Q: The target is a DUF3231 family protein from Mesobacillus.

Target sequence: MDMENNHVHIKLTTAEIATLWRTYIQNTAVRCFYKYFLQYLQDEEIKSIIKETVVLVETVIGKVETIFEKENFPIPKGFSDKDIDLSAPALYTDLFALSFLYRGGQVIIPQYANTLSRVTRIDIYNFYGVFKQ

Starting minibinder sequence: ESPDTRALRYFLNRGYTKSEIKEYPNNAKDFFGFLYPYLVKKYKKADDESKETILSLIPFLLRVAKNDEDLDESIDKVKNQ

Folding the sequences together gives this model.
């Protein structure tokens, strides 16, 4: 078996593709929520926390897109600005937005850590490994 | 410092208890309750790729709504900084 030849490209496994898809879907969805919240939030500290999270979310989305592009795999549809109305009135409080962020992180971060047992390609392993801290 | 730690610090600095942090402050059940039937409707009409997308999101939203985490370790980390 010739799987670790230095010149041989190792393809993504089905499990790796599935987890990258899930990551993309989840991050594009929460990005929509955060962009909506940011249109009307009043508390400057909460806005700062959500803006920082959007930067991280966009970084994750971009990294998954780059991986799929390099693999000639179609970028998943995901969620986009077409799934939000940024002119809609404020429906949720500043505290709801912060609670959504906190709870989302408490779900996503352990999910990424659990993914490490199911991925074999080192770049995918390292991608998810940065979130253990 | 991560956004999650900043969020927890925000709550603690303003005197929220562990119980209040775990409780969704608004009608979150109504929000997820509205979203969930919409996603089921989209699922029934979706092609195979879109079905997988929707199935990936539903468990995430349900876990966010459940909020059964143990806060003691996280609070200790924030207080020790």
């Amino acid at each position: 078996m010739d799987m670790e030849n230095n010149h041989v490209h190792i393809k993504l496994t089905t499990a790796e593709i599935a987890t990258l898809w899930r990551t993309y879907i989840q991050n594009t969805a929460v990005r929509c929520f955060y962009k909506y919240f940011l249109q009307y939030l009043q508390d400057e500290e909460i806005k700062s926390i959500i803006k920082e999270t959007v930067v991280l979310v966009e970084t994750v989305i971009g990294k998954v897109e780059t991986i799929f592009e390099k693999e000639n795999f179609p970028i998943p549809k995901g969620f986009s600005d077409k799934d939000i109305d940024l002119s809609a009135p404020a429906l949720y409080t500043d505290l709801f937005a912060l609670s959504f962020l906190y709870r989302g992180g408490q779900v996503i971060i352990p999910q990424y850590a659990n993914t490490l047992s199911r991925v074999t390609r080192i770049d995918i392993y390292n991608f998810y490994g940065v979130f253990k801290q | 410092e991560s956004p999650d730690t900043r969020a927890l610090r925000y709550f603690l600095n303003r005197g929220y208890t562990k119980s209040e942090i775990k409780e969704y402050p608004n009608n979150a059940k109504d929000f997820f309750g509205f979203l969930y039937p919409y996603l089921v409707k989209k699922y029934k009409k979706a092609d195979d790729e879109s079905k997988e997308t929707i199935l990936s999101l539903i468990p995430f939203l349900l876990r966010v709504a459940k909020n059964d985490e143990d806060l003691d370790e996280s609070i200790d980390k924030v207080k020790n900084q």

All structures and binding effects here come from computation rather than measurement.

In the first trial, what's the likely effect of changing the binder's arginine 6 to threonine and serine 74 to phenylalanine?

A: Likely a loss in binding, so neither edit is kept. In helix 1, Arg6 forms a salt bridge with target Glu52, hydrogen-bonds to Ser48 and lies against Ile49. Binder Ser74, in helix 4, only grazes target Tyr102. Short, neutral threonine cannot replace that salt bridge, but the variant has no reliable modelled placement, and either edit could be responsible.

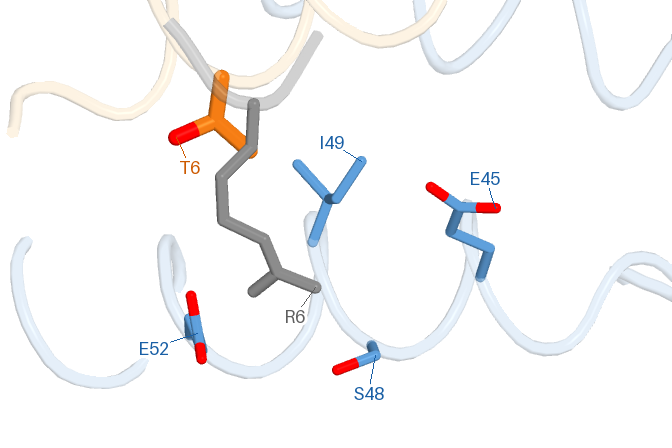
Arginine 6 to threonine, with the old side chain gray, the new one orange, and target Glu45, Ser48, Ile49 and Glu52 blue. Here and below, any dashes link polar atoms that lie close in one sampled model; the text counts only contacts that most of the models share.

Q: Is binding diminished in the phenylalanine 31 to isoleucine variant?

A: No, predicted binding is about the same, and the edit is set aside. Phe31, in helix 2, touches target Phe33, Tyr92 and Phe96, while isoleucine reaches only Phe96. The full aromatic cluster appears dispensable.

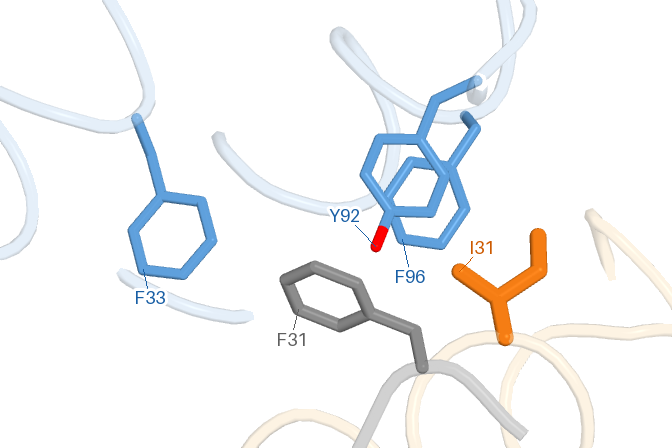
Phenylalanine 31 to isoleucine, beside target Phe33, Tyr92 and Phe96.

Q: How does phenylalanine 11 to leucine affect affinity?

A: Predicted affinity decreases, so Phe11 stays. Its ring extends from helix 1 onto target Leu98 and Ser99. Leucine may cover that surface less well, though the variant's contacts are uncertain.

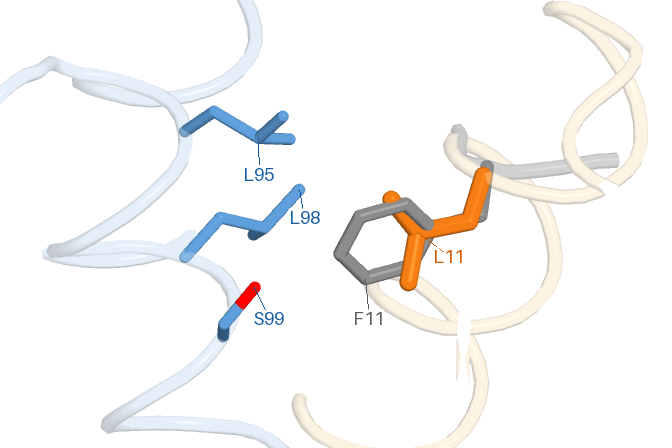
Phenylalanine 11 to leucine, near target Leu95, Leu98 and Ser99.

Q: Does tyrosine 10 to arginine with glutamate 49 to tyrosine retain, exceed or fall short of the parent sequence's binding?

A: It is predicted to fall far short, and both edits are dropped. Tyr10, in helix 1, hydrogen-bonds to target Asp43 and nestles against Glu45, Ile46 and Leu98. Binder Glu49, in helix 3, merely brushes target Pro76 and Lys77. Losing the ring seems the likelier cause, but the edits are paired and no dependable complex emerges.

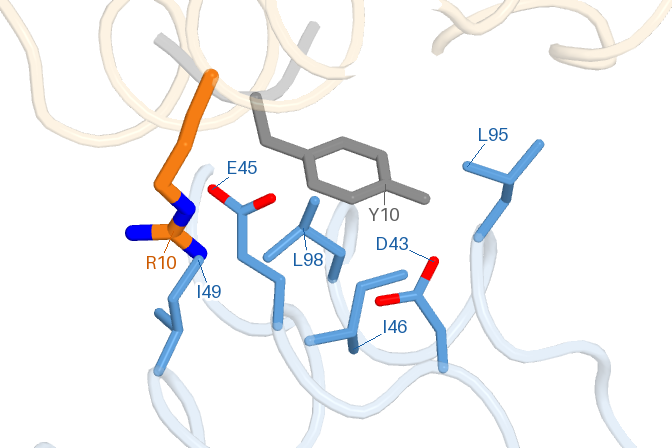
Tyrosine 10 to arginine, overlaid on the earlier design's pose, with target Asp43, Glu45, Ile46 and Leu98.

Q: What's the likely effect of phenylalanine 60 to alanine?

A: Likely a large loss in binding, so Phe60 remains. From helix 3, it lies against target Gln26, Val30, Gly104, Val107 and Ile108. The variant cannot be placed with confidence, but a methyl group presumably leaves this mostly nonpolar pocket unfilled.

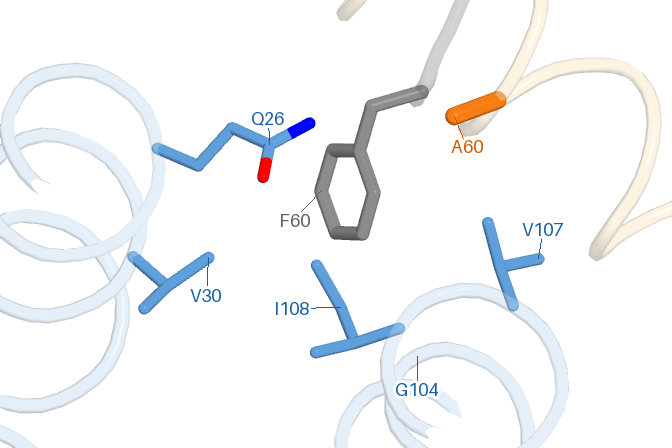
Phenylalanine 60 to alanine, among target Gln26, Val30, Gly104, Val107 and Ile108.

Q: Does serine 56 to tyrosine diminish binding?

A: No, modelled binding is essentially unchanged. Ser56, in helix 3, skims target Ile25, whereas tyrosine rests against target Arg22. The new contact brings no evident benefit, and serine stays.

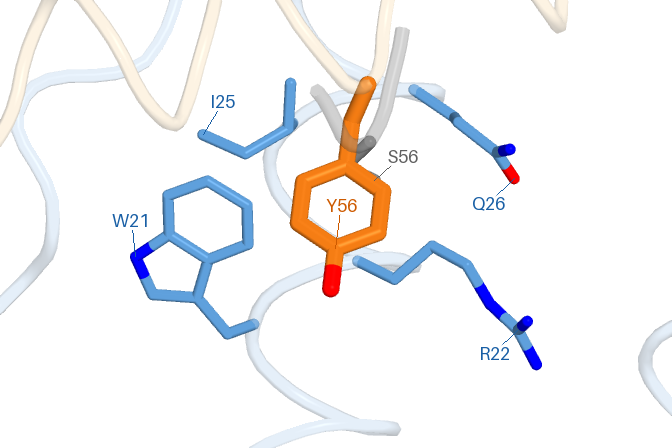
Serine 56 to tyrosine, near target Arg22 and Ile25.

Q: Evaluate the effect on affinity of aspartate 4 to glutamine with phenylalanine 11 to tyrosine.

A: Predicted affinity increases, and both helix 1 edits enter the parent sequence. Asp4 touches only target Gly105; glutamine adds Tyr102 and Ile109 and hydrogen-bonds to the Tyr102 backbone. Binder Tyr11 keeps a ring on target Leu98, reaches Leu95 and hydrogen-bonds to the Ser99 backbone. Both new side chains can donate hydrogen bonds, which may explain the gain, but neither can be credited alone.

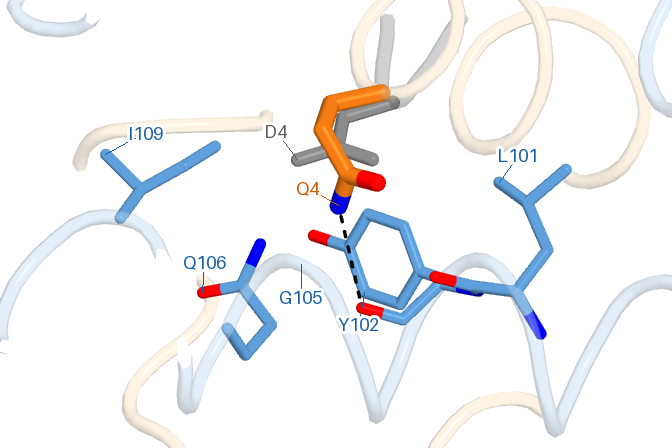
Aspartate 4 to glutamine, beside target Tyr102, Gly105 and Ile109.

Q: How does tyrosine 11 to alanine with lysine 42 to alanine compare with this parent sequence?

A: Its computed binding falls short, so it is discarded. Ala11 keeps target Leu98 but loses Leu95 and the Ser99 hydrogen bond. In helix 2, Ala42 gives up lysine's salt bridge to target Asp83 and scarcely reaches Leu91. The binder also shifts on the target, and either edit could account for the loss.

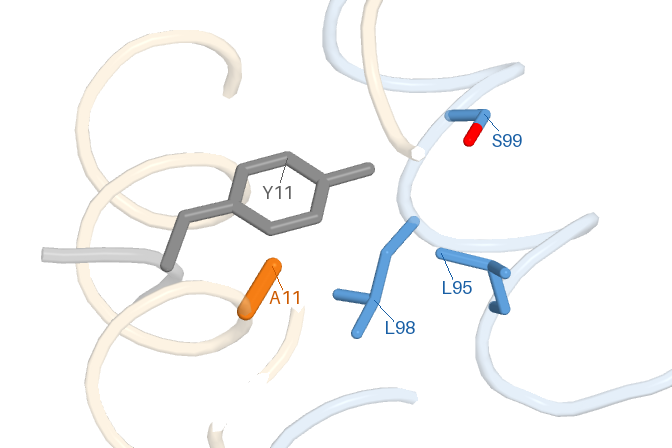
Tyrosine 11 to alanine, near target Leu95, Leu98 and Ser99.

Q: What's the likely effect of arginine 63 to valine?

A: Likely a loss in binding, and Arg63 is kept. Both side chains touch target Val107 from helix 3, so the contacts do not explain the difference.

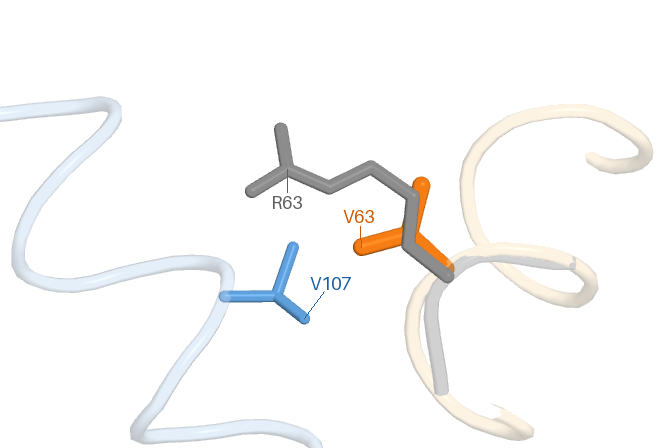
Arginine 63 to valine, beside target Val107.

Q: Is binding diminished by phenylalanine 60 to leucine?

A: Yes, predicted binding is diminished, and the ring stays. Leucine holds on to target Gln26, Val107 and Ile108 but loses Val30 and Gly104. Partial filling of the pocket would explain why it costs less than alanine.

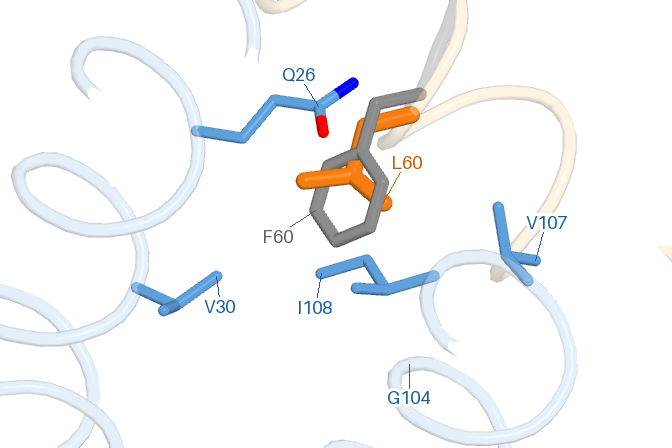
Phenylalanine 60 to leucine, among target Gln26, Val30, Gly104, Val107 and Ile108.

Q: Evaluate the effect of glutamine 4 to asparagine on affinity.

A: There is no discernible effect on computed affinity, so Gln4 remains. The shorter amide preserves the backbone hydrogen bond to target Tyr102 and the contacts with Tyr102 and Gly105. It misses target Ile109, which apparently matters little.

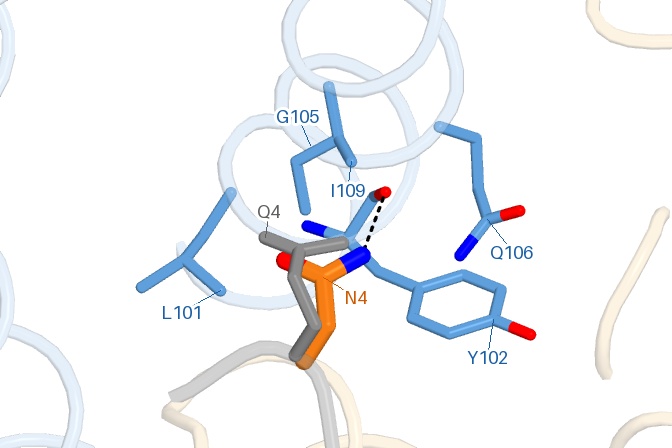
Glutamine 4 to asparagine, near target Tyr102, Gly105 and Ile109.

Q: Does tyrosine 10 to arginine alone retain, exceed or fall short of the parent sequence's binding?

A: It falls far short in the prediction and is rejected. This trial shows the edit is harmful without any change at binder position 49. Target Asp43 and Glu45 might seem to invite a positive charge, but arginine probably cannot reproduce the ring's fit against target Ile46 and Leu98. Where the variant sits is uncertain.

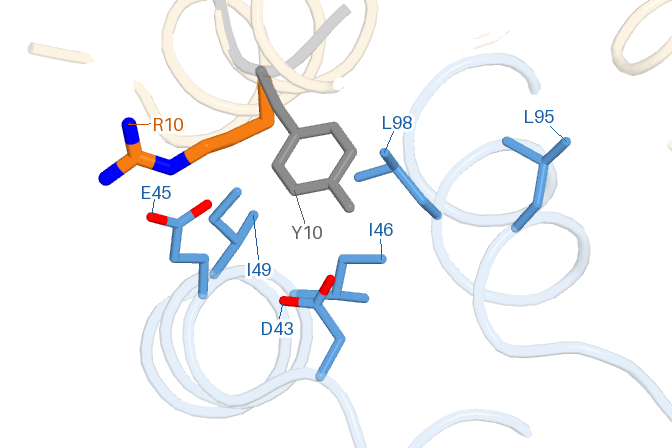
Tyrosine 10 to arginine, with target Asp43, Glu45, Ile46 and Leu98.

Q: What's the likely effect of tyrosine 10 to phenylalanine with phenylalanine 60 to alanine?

A: Likely a large loss in binding, with no trustworthy placement, and neither edit carries forward. Phe10 lacks the hydroxyl for bonding to target Asp43, but Ala60 is already very damaging alone, so this trial cannot reveal that hydroxyl's worth.

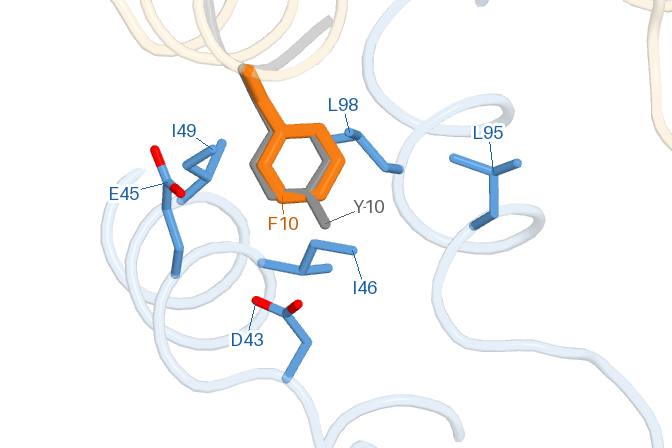
Tyrosine 10 to phenylalanine, with target Asp43, Glu45, Ile46 and Leu98.

Q: Is binding diminished in the lysine 22 to tyrosine variant?

A: Yes, it is predicted to weaken, so Lys22 stays. This helix 2 position keeps its backbone hydrogen bond to target Arg103. Elsewhere, binder Ile21 and Phe34 gain contacts, while Asn27 loses target Leu91 and Tyr92, and binder Glu52 loses target Trp21. The cost may therefore be indirect.

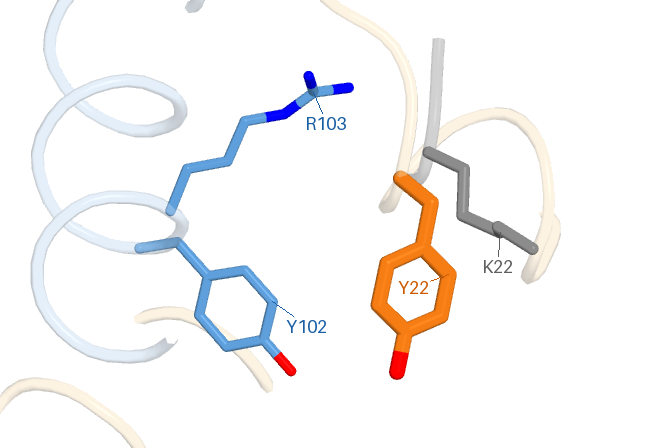
Lysine 22 to tyrosine, near target Tyr102 and Arg103.

Q: How does proline 25 to leucine affect affinity?

A: Modelled affinity increases, and Leu25 joins the parent sequence. In helix 2, proline touches target Leu95, Phe96 and Ser99. Leucine instead meets Ser99 and Tyr102, with a backbone hydrogen bond to target Arg103. Binder Tyr10, Tyr11 and Tyr24 gain interactions with target Leu95, although binder Pro3 and Gln4 shed some contacts. Replacing rigid proline may let the helices settle more favorably.

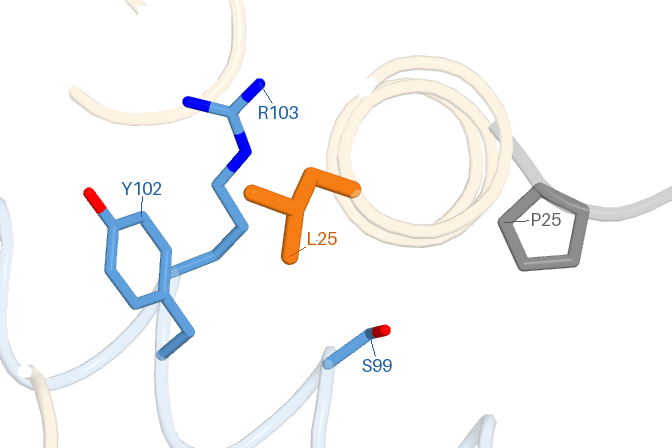
Proline 25 to leucine, with the old binder overlaid on the new pose beside target Ser99, Tyr102 and Arg103.

Q: Determine how phenylalanine 60 to aspartate compares with the parent sequence.

A: Its expected binding falls far short, and the edit is dropped. Aspartate forms a salt bridge with target Arg22 but abandons Gly104, Val107 and Ile108, and binder Ser56 loses contacts too. A charge pair seems a poor substitute for burying a large nonpolar ring.

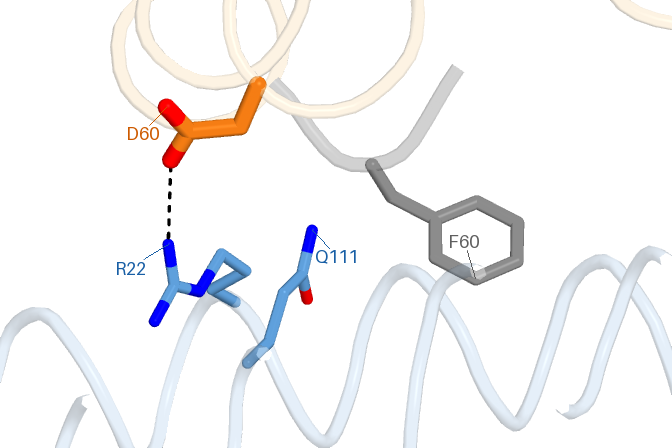
Phenylalanine 60 to aspartate, with the old binder overlaid on the new pose and target Arg22 and Gln111 shown.

Q: What's the likely effect of leucine 57 to isoleucine?

A: Likely a gain in binding, and the edit is adopted. In helix 3, isoleucine keeps leucine's contacts with target Ile25, Gln26 and Phe79 and adds Ala29. Branching nearer the backbone may suit this surface better. Binder Pro3, Gln4 and Ala7 also gain contacts while Ser56 and Asn67 lose some, so the benefit need not be entirely local.

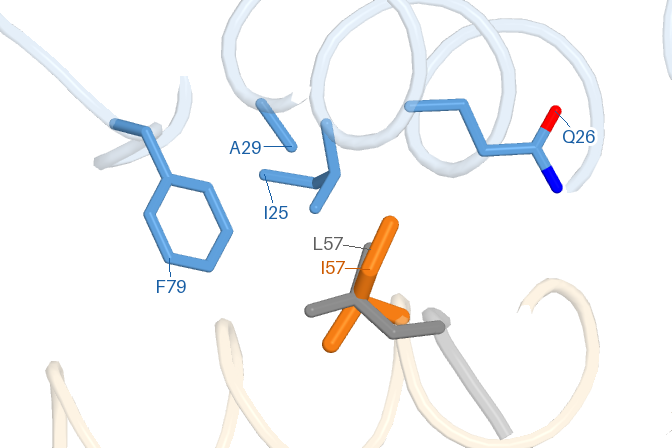
Leucine 57 to isoleucine, among target Ile25, Gln26, Ala29 and Phe79.

Q: Does leucine 71 to asparagine diminish binding?

A: Yes, predicted binding is greatly diminished, so Leu71 stays. From helix 4, it leans on target Arg103. Asparagine instead hydrogen-bonds to target Gln106, and binder Asn26 loses its hydrogen bond to Arg103. Leucine's nonpolar bulk probably helps organize the interface around that arginine.

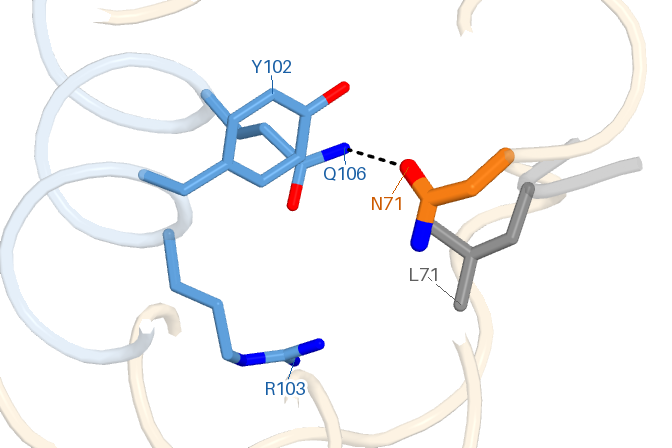
Leucine 71 to asparagine, near target Tyr102, Arg103 and Gln106.

Q: Which design comes out best?

A: The one combining aspartate 4 to glutamine, phenylalanine 11 to tyrosine, proline 25 to leucine and leucine 57 to isoleucine. It is predicted to bind far better than the start, with a confidently modelled interface.

Final sequence: ESPQTRALRYYLNRGYTKSEIKEYLNNAKDFFGFLYPYLVKKYKKADDESKETILSIIPFLLRVAKNDEDLDESIDKVKNQ

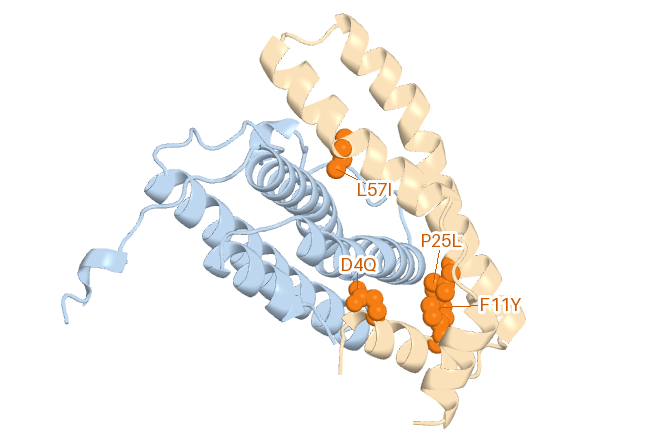
The final complex, with the target pale blue, the binder pale orange and the changed side chains as orange spheres.

Q: What does this target want from a binder?

A: The predictions favor aromatic anchors at binder positions 10 and 60: tyrosine against target Asp43, Ile46 and Leu98, and phenylalanine against target Gly104, Val107 and Ile108. They also favor aliphatic side chains, with Leu71 on target Arg103, Leu25 on target Ser99 and Tyr102, and Ile57 on target Ile25, Ala29 and Phe79. In helix 1, an amide at position 4 together with Tyr11 does well. Binder Lys22 and Arg63 are worth keeping, as, less certainly, are Arg6 and Lys42, while positions 31 and 56 show some tolerance.

The predictions argue against shrinking or charging position 60, putting arginine at 10, removing the ring at 11 or placing asparagine at 71. At 60 and 71, a new salt bridge or hydrogen bond does not appear to repay the packing it replaces.